# Design review: a minibinder for replication factor A protein 3

Target, replication factor A protein 3 from Gigasporaceae (possibly one domain of it): MSSENPRSPRINSALRAKYRGETVRLIGKVLEASSKTAKLEASDKGQVQVVLKPGLDEPLNPESYIEVIGRVNDDLSIKEYNHLAIRDPFDLEAYDLAVQLWQRYPNIF

Starting binder, 74 residues: DEIEELVEIFIRLKARMEGKSNAVIIKLIKEALSSLSKRRRKVFKLLLSTFFDYYFEVNPDEDFRREIEELLNQ

Computed backbone of the complex, before any changes:
Amino acid sequence: MSSENPRSPRINSALRAKYRGETVRLIGKVLEASSKTAKLEASDKGQVQVVLKPGLDEPLNPESYIEVIGRVNDDLSIKEYNHLAIRDPFDLEAYDLAVQLWQRYPNIF
Amino acid sequence: DEIEELVEIFIRLKARMEGKSNAVIIKLIKEALSSLSKRRRKVFKLLLSTFFDYYFEVNPDEDFRREIEELLNQ
Repeated sequence: MSSENPRSPRINSALRAKYRGETVRLIGKVLEASSKTAKLEASDKGQVQVVLKPGLDEPLNPESYIEVIGRVNDDLSIKEYNHLAIRDPFDLEAYDLAVQLWQRYPNIF
Repeated sequence: DEIEELVEIFIRLKARMEGKSNAVIIKLIKEALSSLSKRRRKVFKLLLSTFFDYYFEVNPDEDFRREIEELLNQ
């Protein structure tokens, strides 16, 4: 088992290209979902395909918000390791501003 | 840049929290939040939430974590 990632970066859809092969955190609104995949609207309004981990657990509800923790694939989809429900309403615009600050000032946050 | 001011405010708050009791830390956070517009407060709460996630990895304290979560999620 790989060692724990001390701090997975919090990203939006555009930042996926920077983090190919790495574990990231991304919050988005569920646009569509099946048992195997989901499409999210990220904080910068880009769409992100998520390959869901296998299981019979909770189906993702469209229009709900989740935080996905997962690996960015070469095709920029995210392989889910886990997800957390986010309470409605969630302010994606405010979150994108936080993402920009975390990226710009990585040594402070 | 208006949002850039939050960085300086965050740095100042972090310095003021160092070495303080949990009760003083809560008071300092409330004061910082009260000085911000509604929009900037939302962003600032997200910055604080991430900071405290890391803080509690090193300093486990379930009662204080709950107080922080209540403060940042209202």

The site centred on a target helix bearing Ala94, Tyr95, Leu97, Ala98, Leu101, Trp102 and Arg104. Neighbouring loops supplied Pro6, Arg7, Arg10, Phe90, Asp91, Tyr105, Ile108 and Phe109. The binder presented its helices 1 and 3 to this surface.

All structures and binding outcomes here were predicted by computer, not measured. Three-letter names denote target residues unless marked as the binder's, and substitutions always refer to the binder. Each candidate was built on and compared with the current lead, initially the starting design.

## The Trp102 and Arg104 flanks

The first candidate changed threonine 50, which lay against Trp102, to leucine. The takeaway was a sharp fall in predicted binding. The model could not place the binder reliably, leaving no contacts to interpret. A larger, purely hydrophobic side chain may have been a poor match so near the charged Arg10.

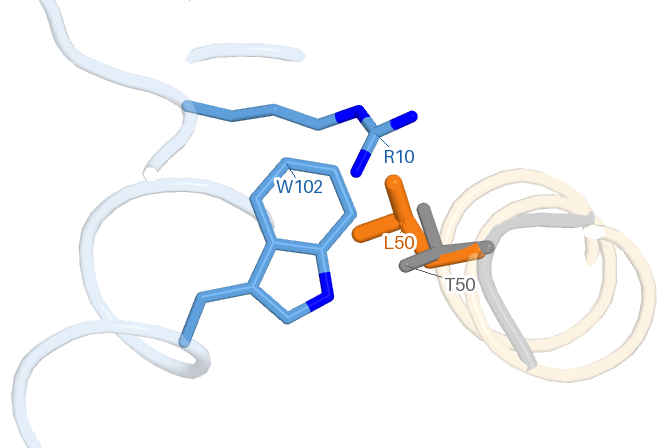
Threonine 50 to leucine, overlaid on the earlier pose near Arg10 and Trp102, with the old side chain gray, the new one orange and target residues blue. These views use one predicted model apiece and draw its polar contacts as dashes; the text follows the consensus of the predictions, so the two can differ.

Glutamate 4 to leucine replaced a residue that rested against Arg104 and Tyr105, forming a salt bridge with the former and a hydrogen bond with the latter. Relative to the current lead, modelled binding deteriorated greatly. Leucine only grazed Tyr105, and losing the carboxylate's polar bonds probably explained the drop.

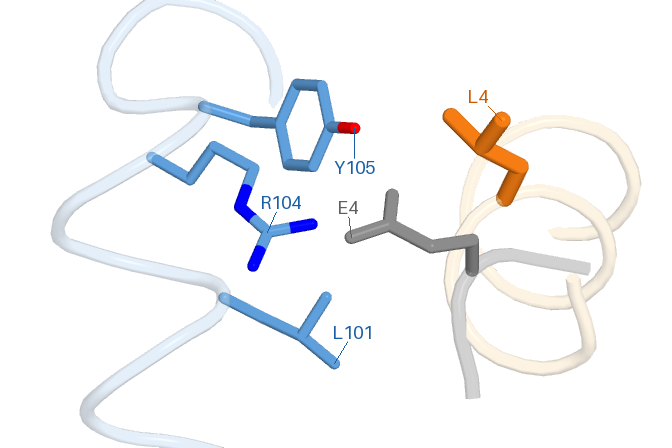
Glutamate 4 to leucine, with Leu101, Arg104 and Tyr105.

Aspartate 1, which only brushed Arg104, was changed to tyrosine. The computed verdict was strongly detrimental. Tyrosine found no lasting partner, and the binder's Glu4 lost its hydrogen bond to Tyr105. An acidic terminus may have helped near Arg104, though so faint a contact hardly explained the size of the loss.

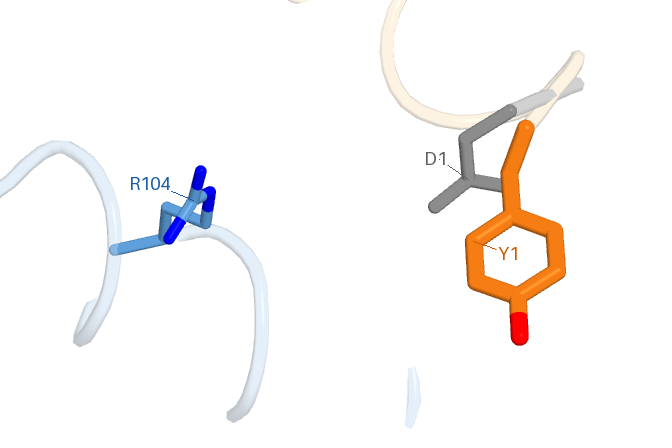
Aspartate 1 to tyrosine, with Arg104.

Glutamate 57 to lysine reversed a charge in marginal contact with Pro6. In silico, affinity fell steeply. Lysine stayed just as marginal, while the binder's distant Glu4 lost its bond to Tyr105. Repulsion from Arg7 and Arg10 was possible, but the local contacts offered no explanation.

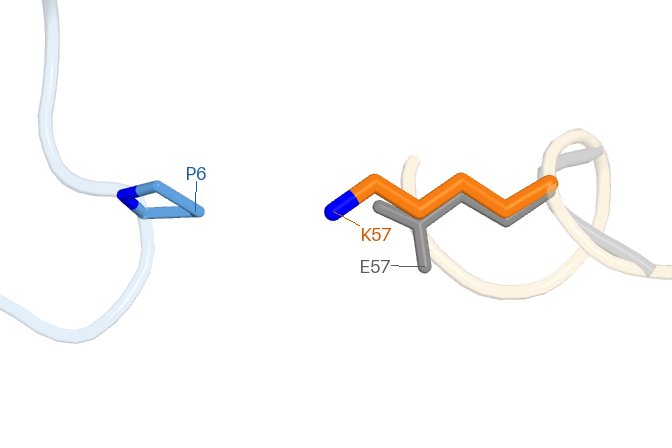
Glutamate 57 to lysine near Pro6, with the old binder overlaid on the new pose.

## The central helix and its edges

Valine 43, nestled among Ala94, Leu97 and Ala98, became phenylalanine. Taken alone, this substitution was expected to give much weaker binding. The ring met Leu97 and Leu101 instead, the binder shifted, and its Ile3 lost both leucines. The space over the alanines was probably too tight for a ring.

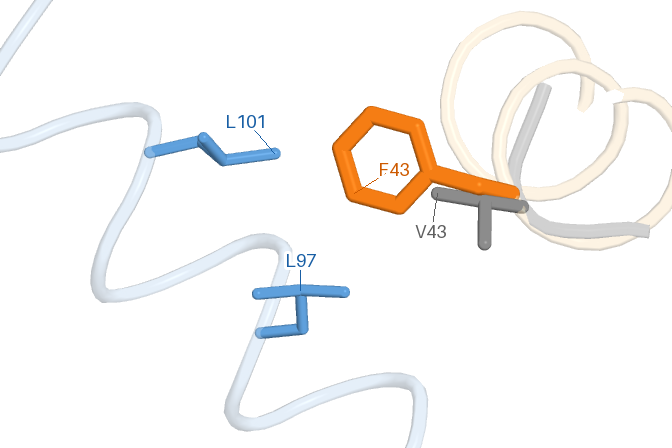
Valine 43 to phenylalanine near Leu97 and Leu101, with the old binder overlaid on the new pose.

Leucine 47 to alanine shortened a side chain that spanned Ala98, Leu101, Trp102 and Phe109. The upshot was a large decline in predicted binding. Alanine reached only Phe109, probably leaving a hydrophobic pocket underfilled.

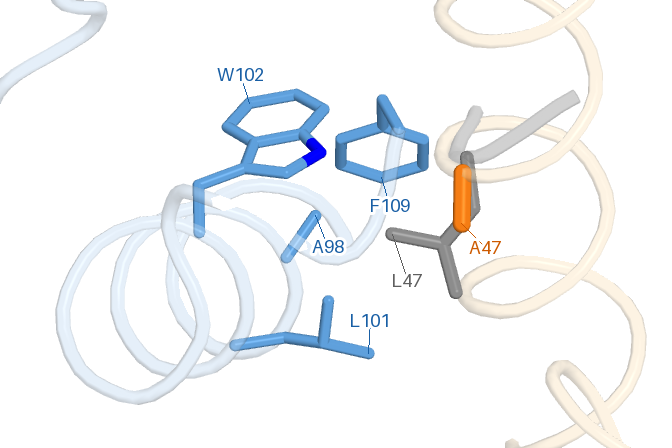
Leucine 47 to alanine, with Ala98, Leu101, Trp102 and Phe109.

One candidate combined glutamate 4 to leucine, lysine 42 to phenylalanine and glutamate 57 to leucine. The old residues had engaged Arg104 and Tyr105, formed a salt bridge with Asp91, and skimmed Pro6, respectively. Against the current lead, modelled binding deteriorated. In a shifted pose, the phenylalanine met Phe90, Ala94 and Tyr95, leucine 57 met Pro6, and leucine 4 had no stable contact. The new packing apparently did not repay the lost polar bonds.

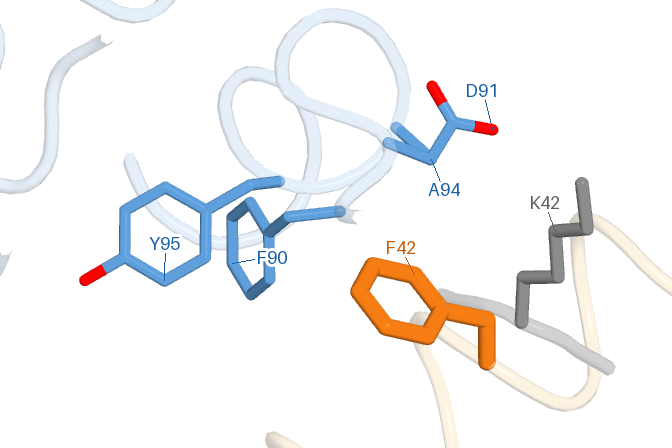
Lysine 42 to phenylalanine, with Phe90, Asp91, Ala94 and Tyr95.

## The Ile108 and Phe109 patch and adjoining pocket

Phenylalanine 10, which lay against Ile108 and Phe109, became tyrosine. The computed verdict was beneficial, and this candidate became the current lead. Tyrosine kept both partners, while the binder's Lys14 lost its hydrogen bond to the Ile108 backbone. The contacts did not explain the gain, though a hydroxyl may have suited a partly exposed ring.

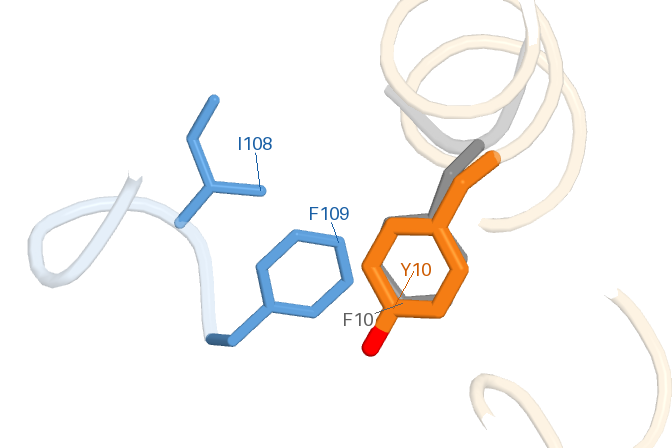
Phenylalanine 10 to tyrosine, with Ile108 and Phe109.

Leucine 47 to serine altered the occupant of the pocket formed by Ala98, Leu101, Trp102 and Phe109. In silico, affinity dropped sharply. Like alanine, serine retained only Phe109, and it was probably both too small and too polar.

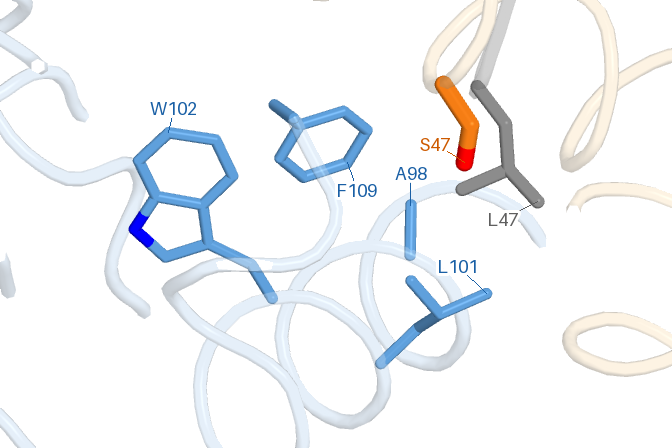
Leucine 47 to serine, with Ala98, Leu101, Trp102 and Phe109.

Glutamate 4 to alanine, leucine 46 to isoleucine and leucine 47 to glutamate came together. The first had paired with Arg104, the second had covered Phe90, Ala94, Tyr95 and Ala98, and the third had filled the neighbouring pocket. This candidate was expected to bind far less tightly. No dependable pose emerged. Burying a charge at 47 was a plausible cause, although that substitution was not isolated.

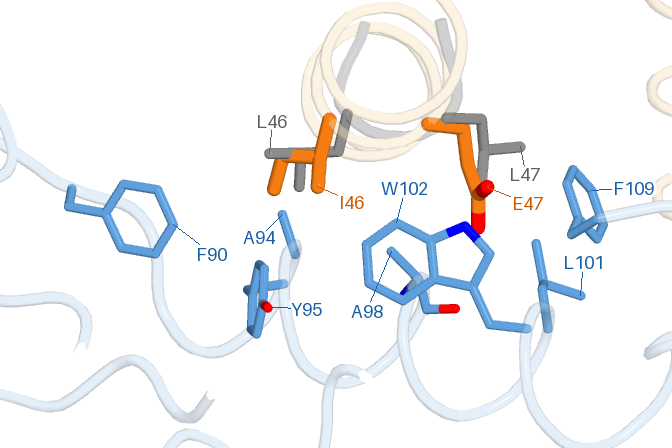
Leucine 47 to glutamate and leucine 46 to isoleucine, overlaid on the earlier pose near Phe90, Tyr95, Ala98 and Trp102.

Another candidate carried isoleucine 3 to valine, tyrosine 10 to lysine and arginine 39 to isoleucine. Position 3 had contacted Leu97 and Leu101, position 10 Ile108 and Phe109, and position 39 only the edge of Leu97. The net result was weaker predicted binding. Valine kept both leucines, lysine touched Phe109 and hydrogen-bonded to the Ile108 backbone, and isoleucine reached Ala94 and Leu97. The missing ring may have mattered, as may the binder's Leu47 losing Leu101.

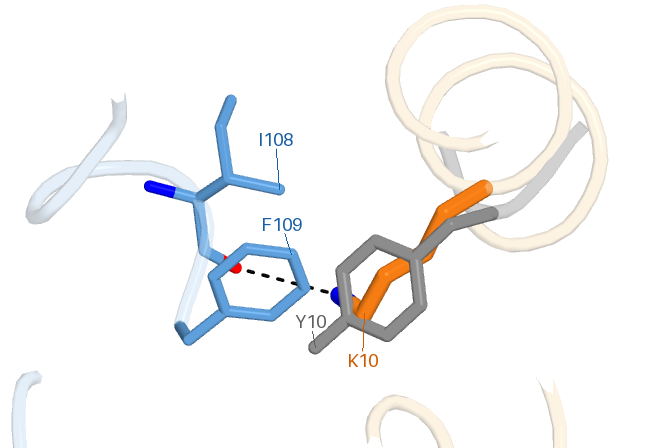
Tyrosine 10 to lysine, with Ile108 and Phe109.

## Helix 3 from Asp91 to Arg7 and Arg10

Arginine 40 to glutamate, lysine 42 to arginine and tyrosine 54 to glycine replaced, respectively, a residue with no regular target contact, the partner of Asp91 and a ring resting on Arg7. Compared with the current lead, modelled binding deteriorated severely. Position 40 remained unengaged and arginine 42 preserved the salt bridge. Glycine was the likeliest culprit, since it lost Arg7 and tends to destabilize helices.

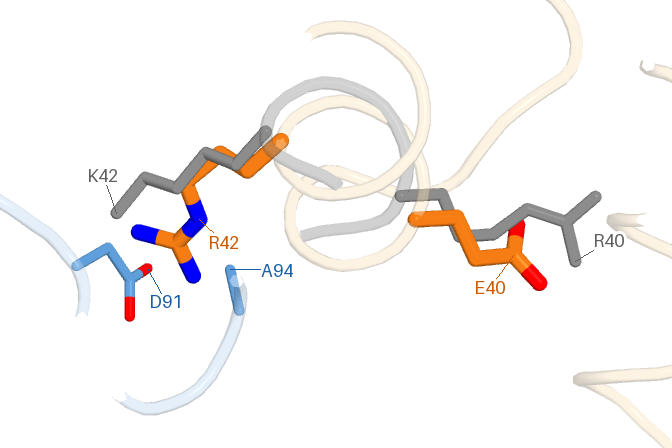
Lysine 42 to arginine and arginine 40 to glutamate, with Asp91 and Ala94.

Threonine 50, now touching both Arg10 and Trp102, became glutamine. The computed verdict was detrimental. Glutamine kept Trp102 and hydrogen-bonded to Arg10, but the binder's Val7 and Tyr10 lost Phe109, and its Ile11 lost Ile108. In this setting, the new bond seemed to come at the expense of helix 1 packing.

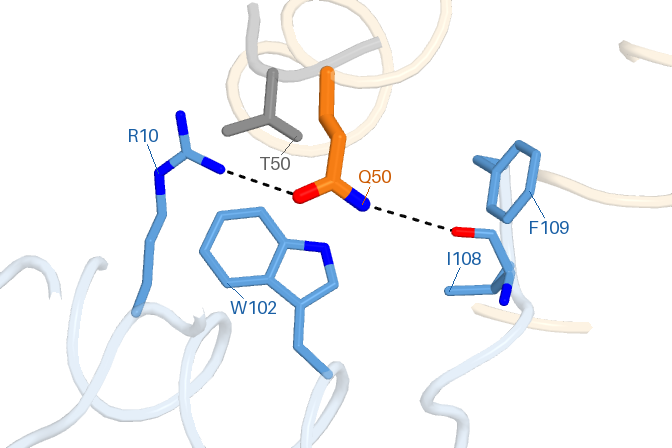
Threonine 50 to glutamine, with Arg10, Trp102, Ile108 and Phe109.

Isoleucine 3 to leucine, valine 43 to proline and glutamate 57 to tyrosine were combined. The originals had met Leu97 and Leu101, sat among Ala94, Leu97 and Ala98, and brushed Pro6, respectively. In silico, affinity fell greatly. The binder's placement became uncertain. Proline may have disrupted helix 3, though the other substitutions could have contributed.

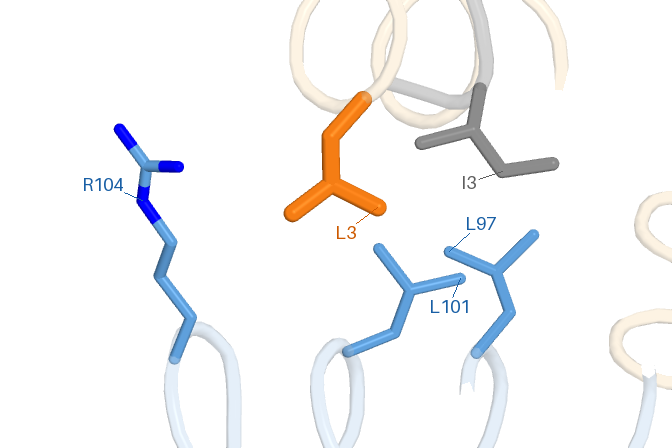
Isoleucine 3 to leucine, with Leu97, Leu101 and Arg104.

Glutamate 8 to proline accompanied threonine 50 to glutamine and aspartate 53 to glutamate. Position 8 had no persistent target contact, threonine had touched Arg10 and Trp102, and aspartate had formed a salt bridge with Arg10. Taken together, these were expected to tighten binding, and the candidate became the current lead with all three.

Proline made no lasting target contact. Glutamine hydrogen-bonded to Arg10 beside Trp102, glutamate kept the salt bridge, and helix 1 held its contacts. Since glutamine alone had scored worse, the gain apparently depended on one or both companions. The longer acid might have let both side chains engage Arg10 comfortably, or proline might have adjusted helix 1.

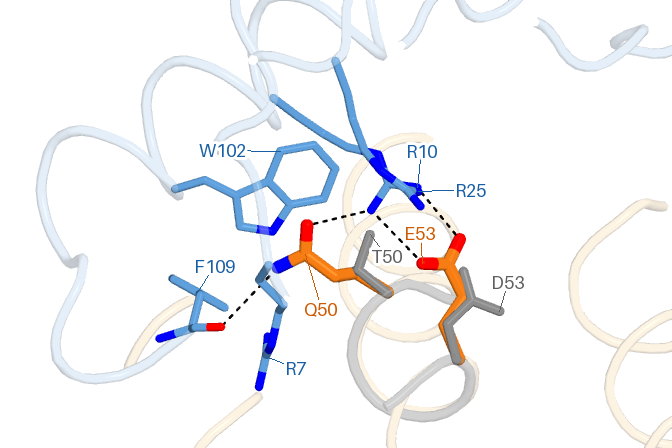
Threonine 50 to glutamine and aspartate 53 to glutamate, with Arg7, Arg10, Arg25, Trp102 and Phe109.

## The hydrophobic face from Phe90 to Phe109

Valine 7 to isoleucine, valine 43 to leucine and tyrosine 54 to glutamate changed residues lying against Tyr105 and Phe109, the Ala94 to Ala98 stretch, and Arg7, respectively. The takeaway was much weaker predicted binding. Isoleucine added Leu101 and glutamate still touched Arg7, but leucine lost Ala94, as phenylalanine had. Crowding at 43 was a reasonable guess, though the missing ring at 54 could also have mattered.

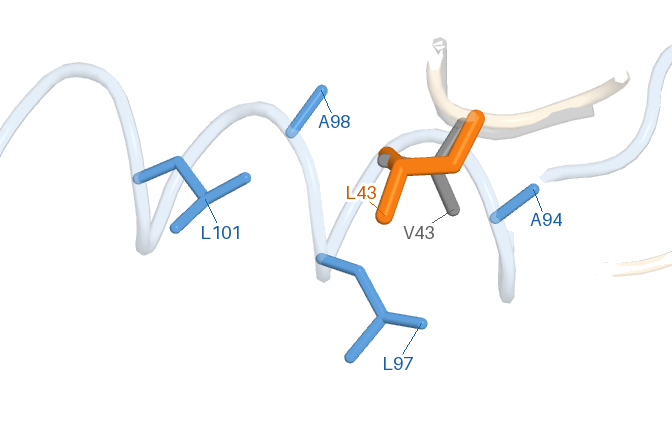
Valine 43 to leucine, with Ala94, Leu97, Ala98 and Leu101.

Tyrosine 10 to leucine came with leucine 47 to tyrosine and glutamine 50 to tyrosine. These positions had held Ile108 and Phe109, the central pocket, and Arg10 and Trp102, respectively. Relative to the current lead, modelled binding deteriorated sharply. The binder moved: leucine 10 and tyrosine 47 both left Phe109, the latter hydrogen-bonding to the Tyr105 backbone. Tyrosine 50 traded Trp102 and its hydrogen bond for packing against Arg10, Tyr95 and Ala98. The added rings probably overfilled the interface.

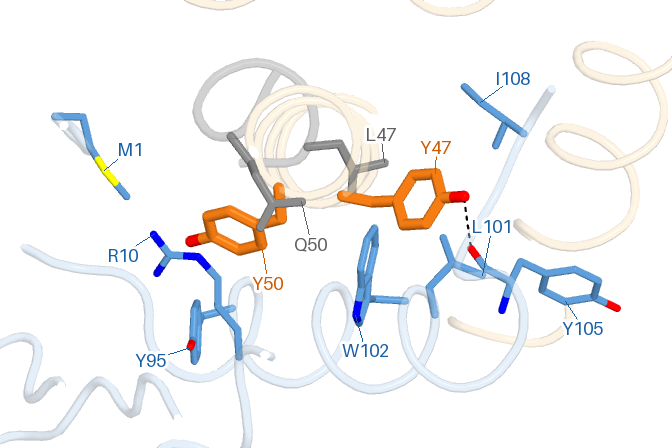
Leucine 47 to tyrosine and glutamine 50 to tyrosine, with Arg10, Tyr95, Leu101, Trp102, Tyr105 and Ile108.

Leucine 46 to alanine, leucine 47 to threonine and glutamine 74 to aspartate changed the two leucines covering the hydrophobic face and an unengaged terminal residue. The computed verdict was strongly detrimental. The model settled on no credible pose, probably because shrinking both leucines removed much of the central packing.

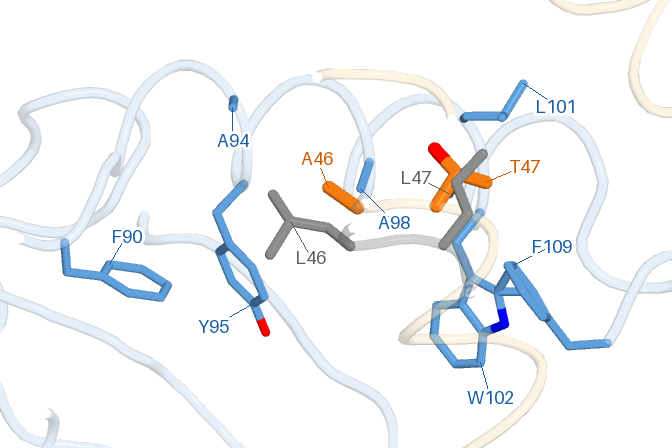
Leucine 47 to threonine and leucine 46 to alanine, overlaid on the earlier pose near Phe90, Tyr95, Ala98, Trp102 and Phe109.

## What the target favored

The best design carried glutamate 8 to proline, phenylalanine 10 to tyrosine, threonine 50 to glutamine and aspartate 53 to glutamate. It was predicted to bind far better than the start, with a confidently modelled interface.

Final binder: DEIEELVPIYIRLKARMEGKSNAVIIKLIKEALSSLSKRRRKVFKLLLSQFFEYYFEVNPDEDFRREIEELLNQ

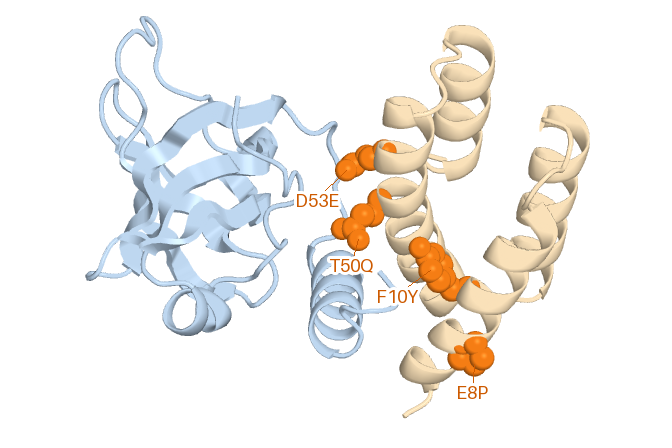
The final complex, with the target pale blue, the binder pale orange and side chains differing from the start as orange spheres.

The predictions favored a closely fitted hydrophobic centre. On binder helix 3, that meant a compact valine at 43 and leucines at 46 and 47, the last filling the pocket beside Trp102 and Phe109. On helix 1, it meant aliphatic side chains at 3, 7 and 11, with tyrosine at 10 over Ile108 and Phe109.

Around that centre, they favored glutamate at binder position 4 for Arg104 and Tyr105, a positive charge at 42 for Asp91, and tyrosine at 54 against Arg7, although 42 and 54 were only varied in combinations. Glutamine 50 and glutamate 53 engaged Arg10, with the benefit seen only as a set that included proline 8.

The predictions disfavored small or polar residues at 47, bulk at 43, leucine at 50, and replacing the acids at 1, 4 and 57. Added contacts did not ensure better predicted binding, particularly when they came with a displaced binder.